# An antibody Fv against a Halomonas STAS domain protein

The starting design is an antibody Fv modelled against a STAS domain-containing protein from Halomonas. Its VH sits on a helical surface and the tail of the target sequence, while its VL reaches across to a neighbouring strand and loops.

Target sequence: MSTLLDRPNVSLAEQPDGLVVSGDLSMNAAADVAAAGVSWLRTTRATSVQFDFSGVDGASSAALSVMFEWLRASQVRQLPVSAIVLSPPLQRLATLAELEPLIAQHSPVQ

Starting design: VH: QVQLVQSGAEVKKPGASVKVSCKAFGYTFTDYAIHWVRQAPGQGLEWVGWINTYSGKTNYAQKFQGRVTMTRDTSISTAYMELSRLRSDDTAVYYCARFSVVTRNFGIWGQGTMVTVSS VL: DIQMTQSPSSVSASVGDRVTIACRASESIIYELNWYQQRPGKAPQLLIYADGELASGVPSRFSGSGSGTDFTLTINSLQPEDFATYYCQQSYRTPFTFGGGTKLEIK

Backbone model:
């Protein structure tokens, strides 16, 4: 697991088949994290990917925005997204925002 | 009310195939994946695989690869699991279960379908 | 594959007892550990998800704890209806896997 981006309060790491976000994903950091992940998705040799937000602190709407940018990038490359892992606060936010069908539609190998 | 209703019990001979249905009620069928889990008599739970009800794409446990086919018919909100080349150790109750991609659990289960494989 | 190991395989207890069931994952998982109750002849029912979140309608005497590789289901005041088999299950990576189960018998 290699670090793609390291900031004082948040980090992005790569795995062979995915991306892992940890820490406090603020609006200030979200654009950088999104862009780093998109760059990885453009060049990865993985045949399917997963996005792990389980380490994200709190109910950050910025984390959901990053998730959707990565879903779009995966769709452009026709990379199946096998799982999106959310922390409990993000699960509650996604449920309140009624994102179940949107996430399900973009995850062909759930 | 949200529920999954499965087809009735089946008795099959070795070498045959079985197709179990799972009809969804009370929710938008294509919003949730359907997973299949089996339980041999007196034994634990074993994951068989799943189908994305929106796209129709599937993922099977390696043990069942080549013998299981999962399909769905969105017009009648029904998922299917077909298991071929049956043998006696396929005797089990087969469950369908609804999976939430947000909370990542099986909150709704069908009642189960007993499949008995005997000579 | 992620292996899930439950202990004990069975336990006998009296109404009112506190019962603890352990589950160990062969690799670290976070917020992807679920607990199910299965009464004889019935389908499993979700009790706990995301390591410790109580499912809707589940009595507060049930609780889940732990993280990483080591998880625990606790029943604080055992009731007659709690006679069942309990399974842990991981949703971190396919194939999704269950523990071997723990049969809870009421004395």
């Amino acid at each position: 697991m290699s670090t793609l981006l390291d900031r004082p309060n948040v980090s992005l790491a790569e795995q062979p088949d995915g991306l892992v976000v940890s820490g406090d994903l603020s609006m200030n950091a979200a654009a950088d994290v999104a862009a780093a992940g998109v760059s990885w998705l453009r060049t990865t040799r993985a045949t399917s990917v997963q996005f792990d937000f389980s380490g994200v602190d709190g109910a950050s709407s910025a984390a959901l925005s990053v998730m959707f940018e990565w879903l779009r990038a995966s769709q452009v490359r026709q990379l199946p997204v096998s799982a999106i892992v959310l922390s409990p606060p993000l699960q509650r936010l996604a449920t309140l925002a009624e994102l179940e069908p949107l996430i399900a539609q973009h995850s062909p190998v759930q | 009310q949200v529920q999954l209703v499965q087809s009735g019990a089946e008795v099959k001979k070795p070498g045959a195939s079985v197709k179990v249905s799972c009809k969804a009620f009370g929710y938008t069928f294509t919003d949730y994946a359907i997973h299949w889990v089996r339980q041999a008599p007196g034994q634990g739970l074993e994951w068989v695989g799943w189908i994305n009800t929106y796209s129709g794409k599937t993922n099977y446990a390696q043990k069942f690869q080549g013998r299981v086919t999962m399909t769905r018919d969105t017009s009648i909100s029904t998922a299917y699991m077909e298991l071929s080349r049956l043998r006696s150790d396929d005797t089990a109750v087969y469950y369908c279960a609804r999976f939430s991609v947000v909370t990542r659990n099986f909150g709704i289960w069908g009642q189960g379908t007993m499949v008995t494989v005997s000579s | 594959d992620i292996q899930m190991t439950q202990s004990p395989s069975s336990v006998s207890a009296s109404v009112g007892d506190r019962v603890t069931i352990a589950c160990r994952a062969s690799e670290s998982i976070i917020y992807e550990l679920n607990w199910y109750q299965q009464r004889p002849g019935k389908a499993p029912q979700l009790l706990i998800y995301a390591d410790g979140e109580l499912a809707s309608g589940v009595p507060s005497r049930f609780s889940g704890s732990g993280s990483g590789t080591d998880f625990t289901l606790t029943i604080n005041s055992l009731q007659p209806e709690d006679f069942a088999t309990y399974y842990c299950q991981q949703s971190y990576r396919t194939p999704f896997t269950f523990g071997g189960g723990t049969k809870l018998e009421i004395k």

Numbering runs sequentially along each chain, without an antibody scheme. VH CDR-H3 lies against target E100, VH CDR-H2 covers target P108 to Q110, and VL E53 forms a salt bridge with target R92.

All structures and outcomes here come from computational prediction, and none is measured. Each mutant is made from and compared with the baseline, the best design so far.

## The VH loops and their VL neighbours

What happens with VH F99M, which replaces a CDR-H3 ring that only grazes target E100 and Q110? The modelled interface deteriorates sharply. The mutant cannot be placed reliably, and such light contacts hardly explain why. The ring may support the loop's shape.

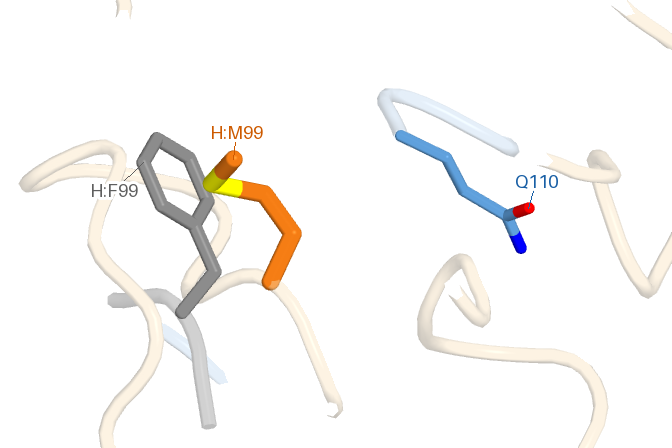
VH F99M beside target Q110, with the old side chain gray, the new one orange and the target blue. Each close-up shows one of several predicted models, with close polar atoms joined by dashes; the text counts only contacts that most of the models share.

How does VH W50Y/N52S/S100T with VL Y92F fare? VH W50 covers target P108 to Q110, and VH N52 touches target P108 and hydrogen-bonds to the A104 backbone. VH S100 bonds to target E100, and VL Y92 brushes target Q50. The predicted loss is large, and no dependable pose emerges. Even conservative substitutions may misalign hydrogen bonds, though none can be blamed individually.

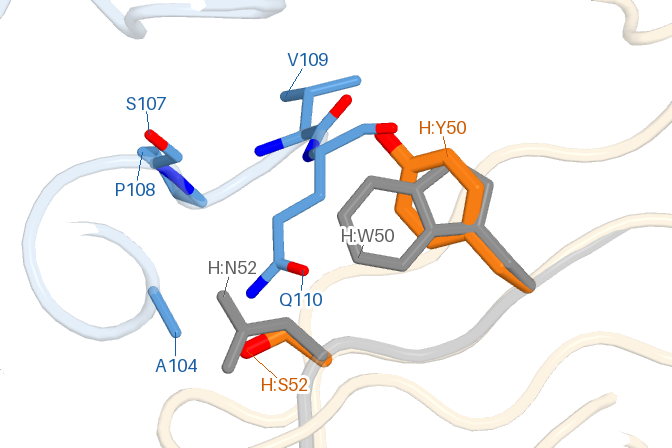
VH W50Y/N52S, overlaid on the baseline pose, with target A104 and S107 to Q110.

What about VH W50N/N52I/S100D with VL Y92A, at the same positions facing the target's tail, A104, E100 and Q50? This brings a large predicted loss, with placement uncertain. Removing two rings and an amide while putting an acid near target E100 offers several possible causes.

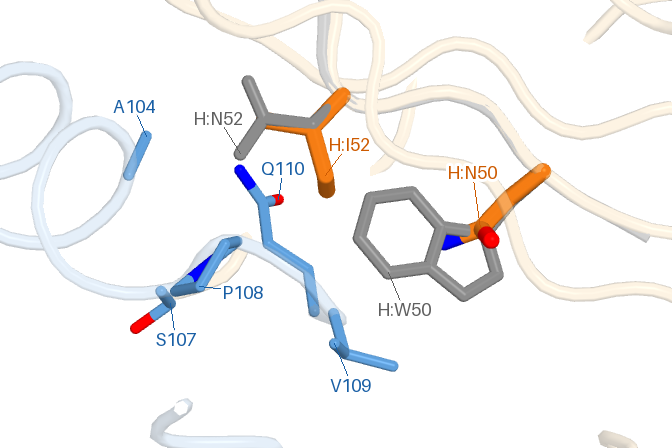
VH W50N/N52I, overlaid on the baseline pose, with target A104 and S107 to Q110.

VH V101 rests against target I103, A104 and Q110, and its backbone bonds to target E100. What does VH V101H do? The modelled interface is essentially unchanged, and the baseline stays. Histidine keeps these contacts except the one with target Q110. VH W50 also loses that residue, while VH V102 gains a backbone bond to target E100, so the changes may offset each other.

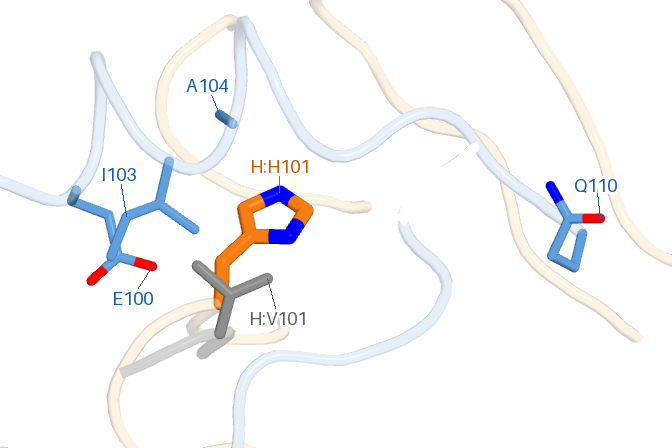
VH V101H among target E100, I103, A104 and Q110.

And VH V101S, at that same contact with target I103 and A104? Here the modelled interface deteriorates greatly, leaving no trustworthy pose. Since valine and histidine both serve, the position probably needs more packing surface than serine offers.

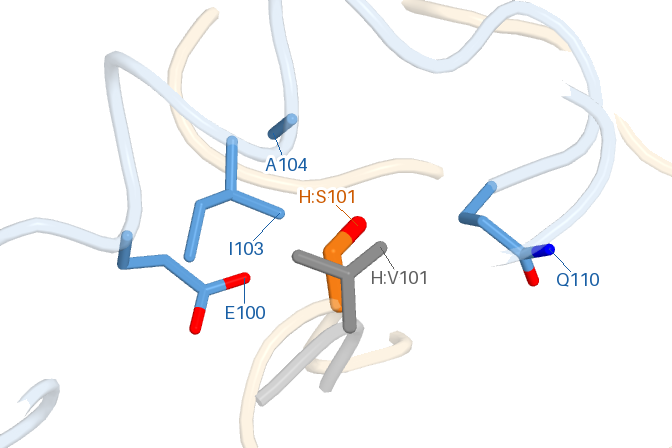
VH V101S among target E100, I103, A104 and Q110.

What follows from VH N52L/S55D/N59M/V102H? VH N52 bonds to target A104, VH S55 and N59 skim target P108 and V109 respectively, and VH V102 nestles against target Q91, A94 and E100. A large predicted loss results, without a clear pose. The missing amide at VH 52 or the polar ring at VH 102 could contribute, but the effects are inseparable.

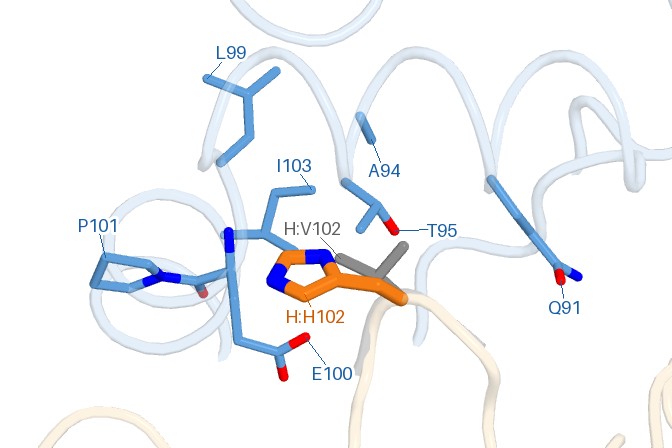
VH V102H, superimposed on the baseline pose, near target Q91, A94, L99 and E100.

Does VH S55T matter, given that the serine only brushes target P108? The prediction stays about level, so serine is retained. Threonine makes no persistent target contact, suggesting a peripheral position with room for a methyl group.

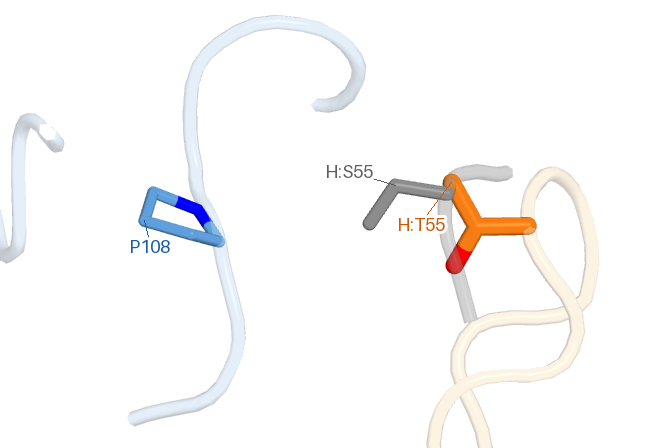
VH S55T near target P108.

How does VH F99Y/V102L with VL Y31F/Y49A compare? VH F99 grazes target E100 and Q110, and VH V102 meets target Q91, A94 and E100. VL Y31 lies against target S54, S87 and P88, while framework VL Y49 skims target Q91. The modelled interface deteriorates, and the new contacts cannot be read reliably. Altered shapes or hydroxyl groups may disturb the fit, but no substitution is isolated.

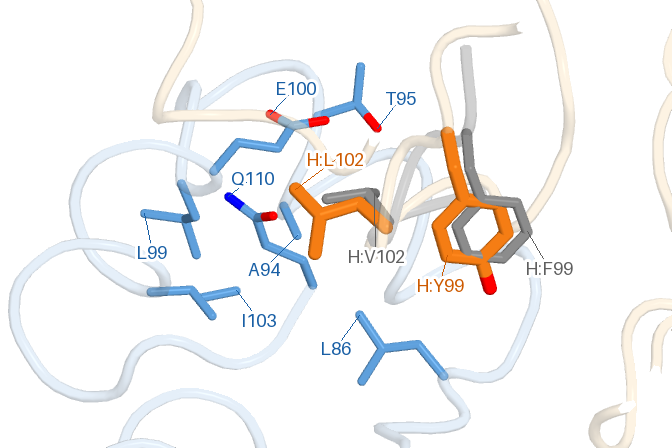
VH F99Y/V102L with target A94, L99, E100, I103 and Q110.

VH N59 makes only glancing contact with target V109. What comes of VH N59W? It gives a predicted loss, with no settled pose. Tryptophan offers more nonpolar surface but may be too bulky for this edge of CDR-H2.

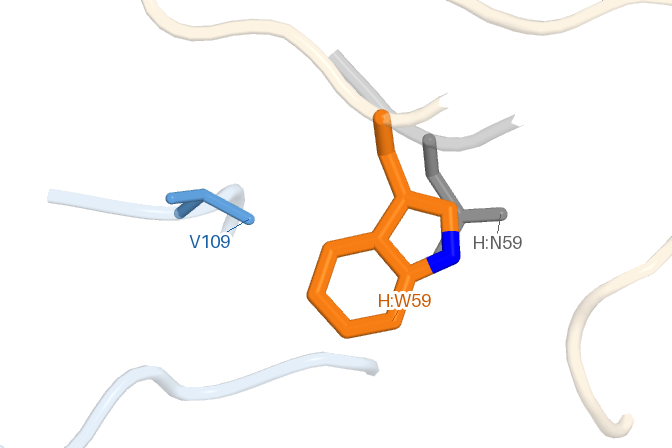
VH N59W near target V109.

## The target's strands and adjoining helices

What does VL E32Q do, where the glutamate lies against target V85? The modelled interface improves, and this mutant becomes the baseline. Glutamine keeps the contact, and VL Y92 gains a hydrogen bond to target Q50. A neutral amide is probably easier than a charge to accommodate beside a nonpolar valine.

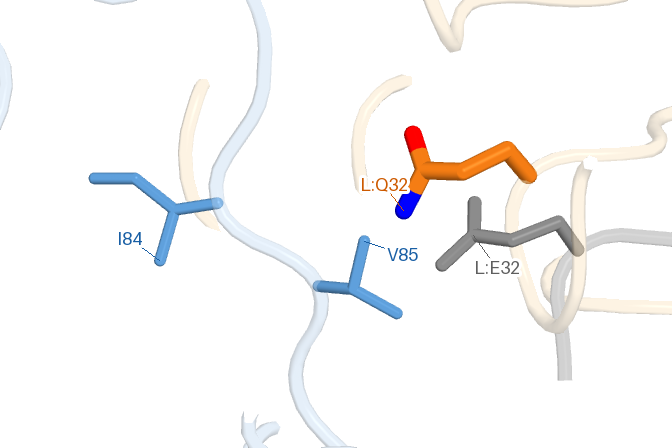
VL E32Q beside target I84 and V85.

How does glutamine fare in VH V102Q, replacing the valine against target Q91, A94 and E100? The predicted loss is large. No reliable pose is available, but a longer, polar side chain plausibly suits this spot poorly if its amide is buried without partners.

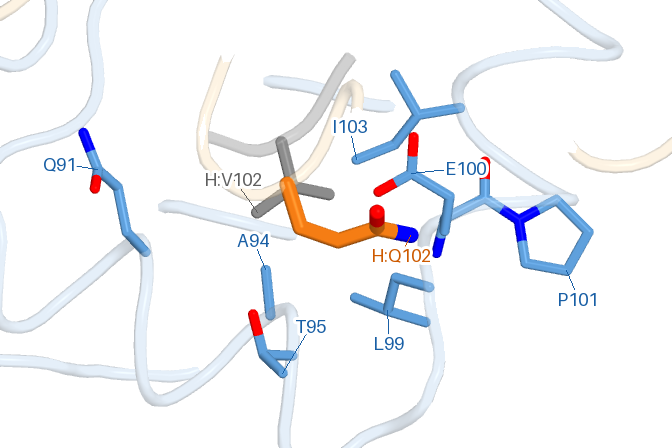
VH V102Q, overlaid on the baseline pose, near target Q91, A94, L99 and E100.

VL Y92 now leans on target Q50 and hydrogen-bonds to it. What is the effect of VL Y92R? A large predicted gain makes this the baseline, with VL E32Q retained. Arginine only grazes target Q50 and A83, so the contacts do not explain the result. Its positive charge may help over a longer range.

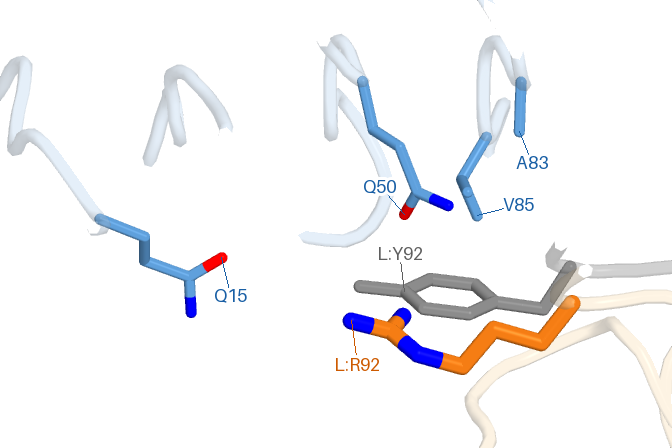
VL Y92R with target Q15, Q50, A83 and V85.

## The target's tail and the patch under CDR-H3

What happens with VH A33G/W50M/V102I and VL T94L? In this baseline VH A33 and VL T94 have no steady target contact, VH W50 touches target V109, and VH V102 meets target Q91, A94 and E100. The modelled interface improves, and all four substitutions are carried forward.

VH I102 keeps valine's contacts and adds target L99 and I103. The VH G33 backbone bonds to target Q110, VH M50 rests against that residue, and VL L94 covers target V109. Further hydrogen bonds join the VH T30 backbone to target Q110, VH H35 to the target Q110 backbone, and VH N52 to the target S107 backbone. Smaller residues at VH 33 and 50 may let the tail settle in while isoleucine fills the helical patch, but the credit belongs to the group.

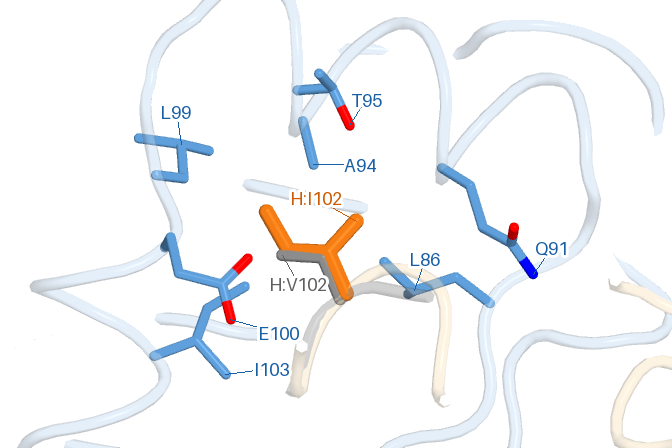
VH V102I among target Q91, A94, L99, E100 and I103.

How does CDR-H3 respond to VH S100E/V101H/I102K/T103H? VH S100 and V101 bond to target E100, VH I102 fills the patch around target A94 and L99, and VH T103 touches target Q91. The modelled interface deteriorates severely, and the pose is unresolved. Histidine at VH 101 is tolerated alone in the starting design, so an acid near target E100 and a lysine in a nonpolar patch are likelier causes, though neither is tested separately.

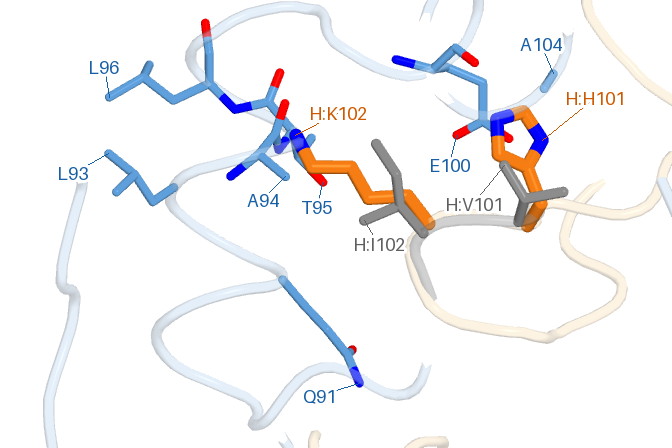
VH V101H/I102K, superimposed on the baseline pose, near target Q91, A94, E100 and A104.

What about VH I102S alone, where isoleucine contacts target Q91, A94, L99, E100 and I103? The outcome is a large predicted loss. Serine bonds to target E100 through both backbone and side chain, but the packing disappears, and VH Y54 loses target Q105. Hydrogen bonds apparently cannot replace nonpolar bulk here.

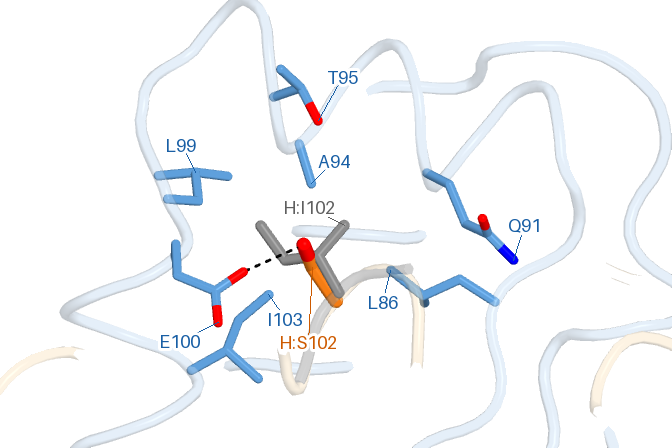
VH I102S among target Q91, A94, L99, E100 and I103.

## The interface as a whole

The best design of the series combines VH A33G/W50M/V102I with VL E32Q/Y92R/T94L. It has a confidently modelled interface and a large predicted gain over the start.

Final design: VH: QVQLVQSGAEVKKPGASVKVSCKAFGYTFTDYGIHWVRQAPGQGLEWVGMINTYSGKTNYAQKFQGRVTMTRDTSISTAYMELSRLRSDDTAVYYCARFSVITRNFGIWGQGTMVTVSS VL: DIQMTQSPSSVSASVGDRVTIACRASESIIYQLNWYQQRPGKAPQLLIYADGELASGVPSRFSGSGSGTDFTLTINSLQPEDFATYYCQQSRRLPFTFGGGTKLEIK

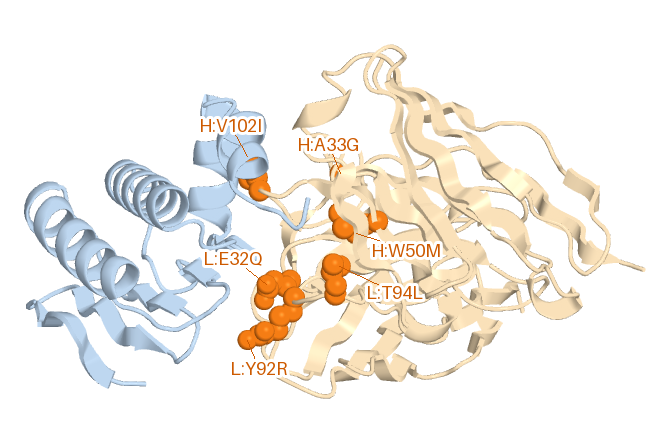
The final complex, with the target pale blue, the binder pale orange and side chains that differ from the start as orange spheres.

On the target's helices, the predictions favor a branched, nonpolar side chain at VH 102, isoleucine or valine, and enough bulk at VH 101 to reach target I103 and A104. The best design also keeps VH S100 bonded to target E100 and an aromatic VH F99. At the tail, they favor VH G33 and M50 around target Q110 and VL L94 against target V109, as a set with VH I102, while VH N52 bonds to the target backbone.

On the VL side, they favor neutral glutamine at 32 and arginine at 92, with VL Y31 and E53 still meeting the target around P88 and R92. They disfavor serine or glutamine at VH 102, serine at VH 101, methionine at VH 99 and tryptophan at VH 59. New charges at VH 100 and 102 also look unfavorable, although that evidence comes only from combined substitutions.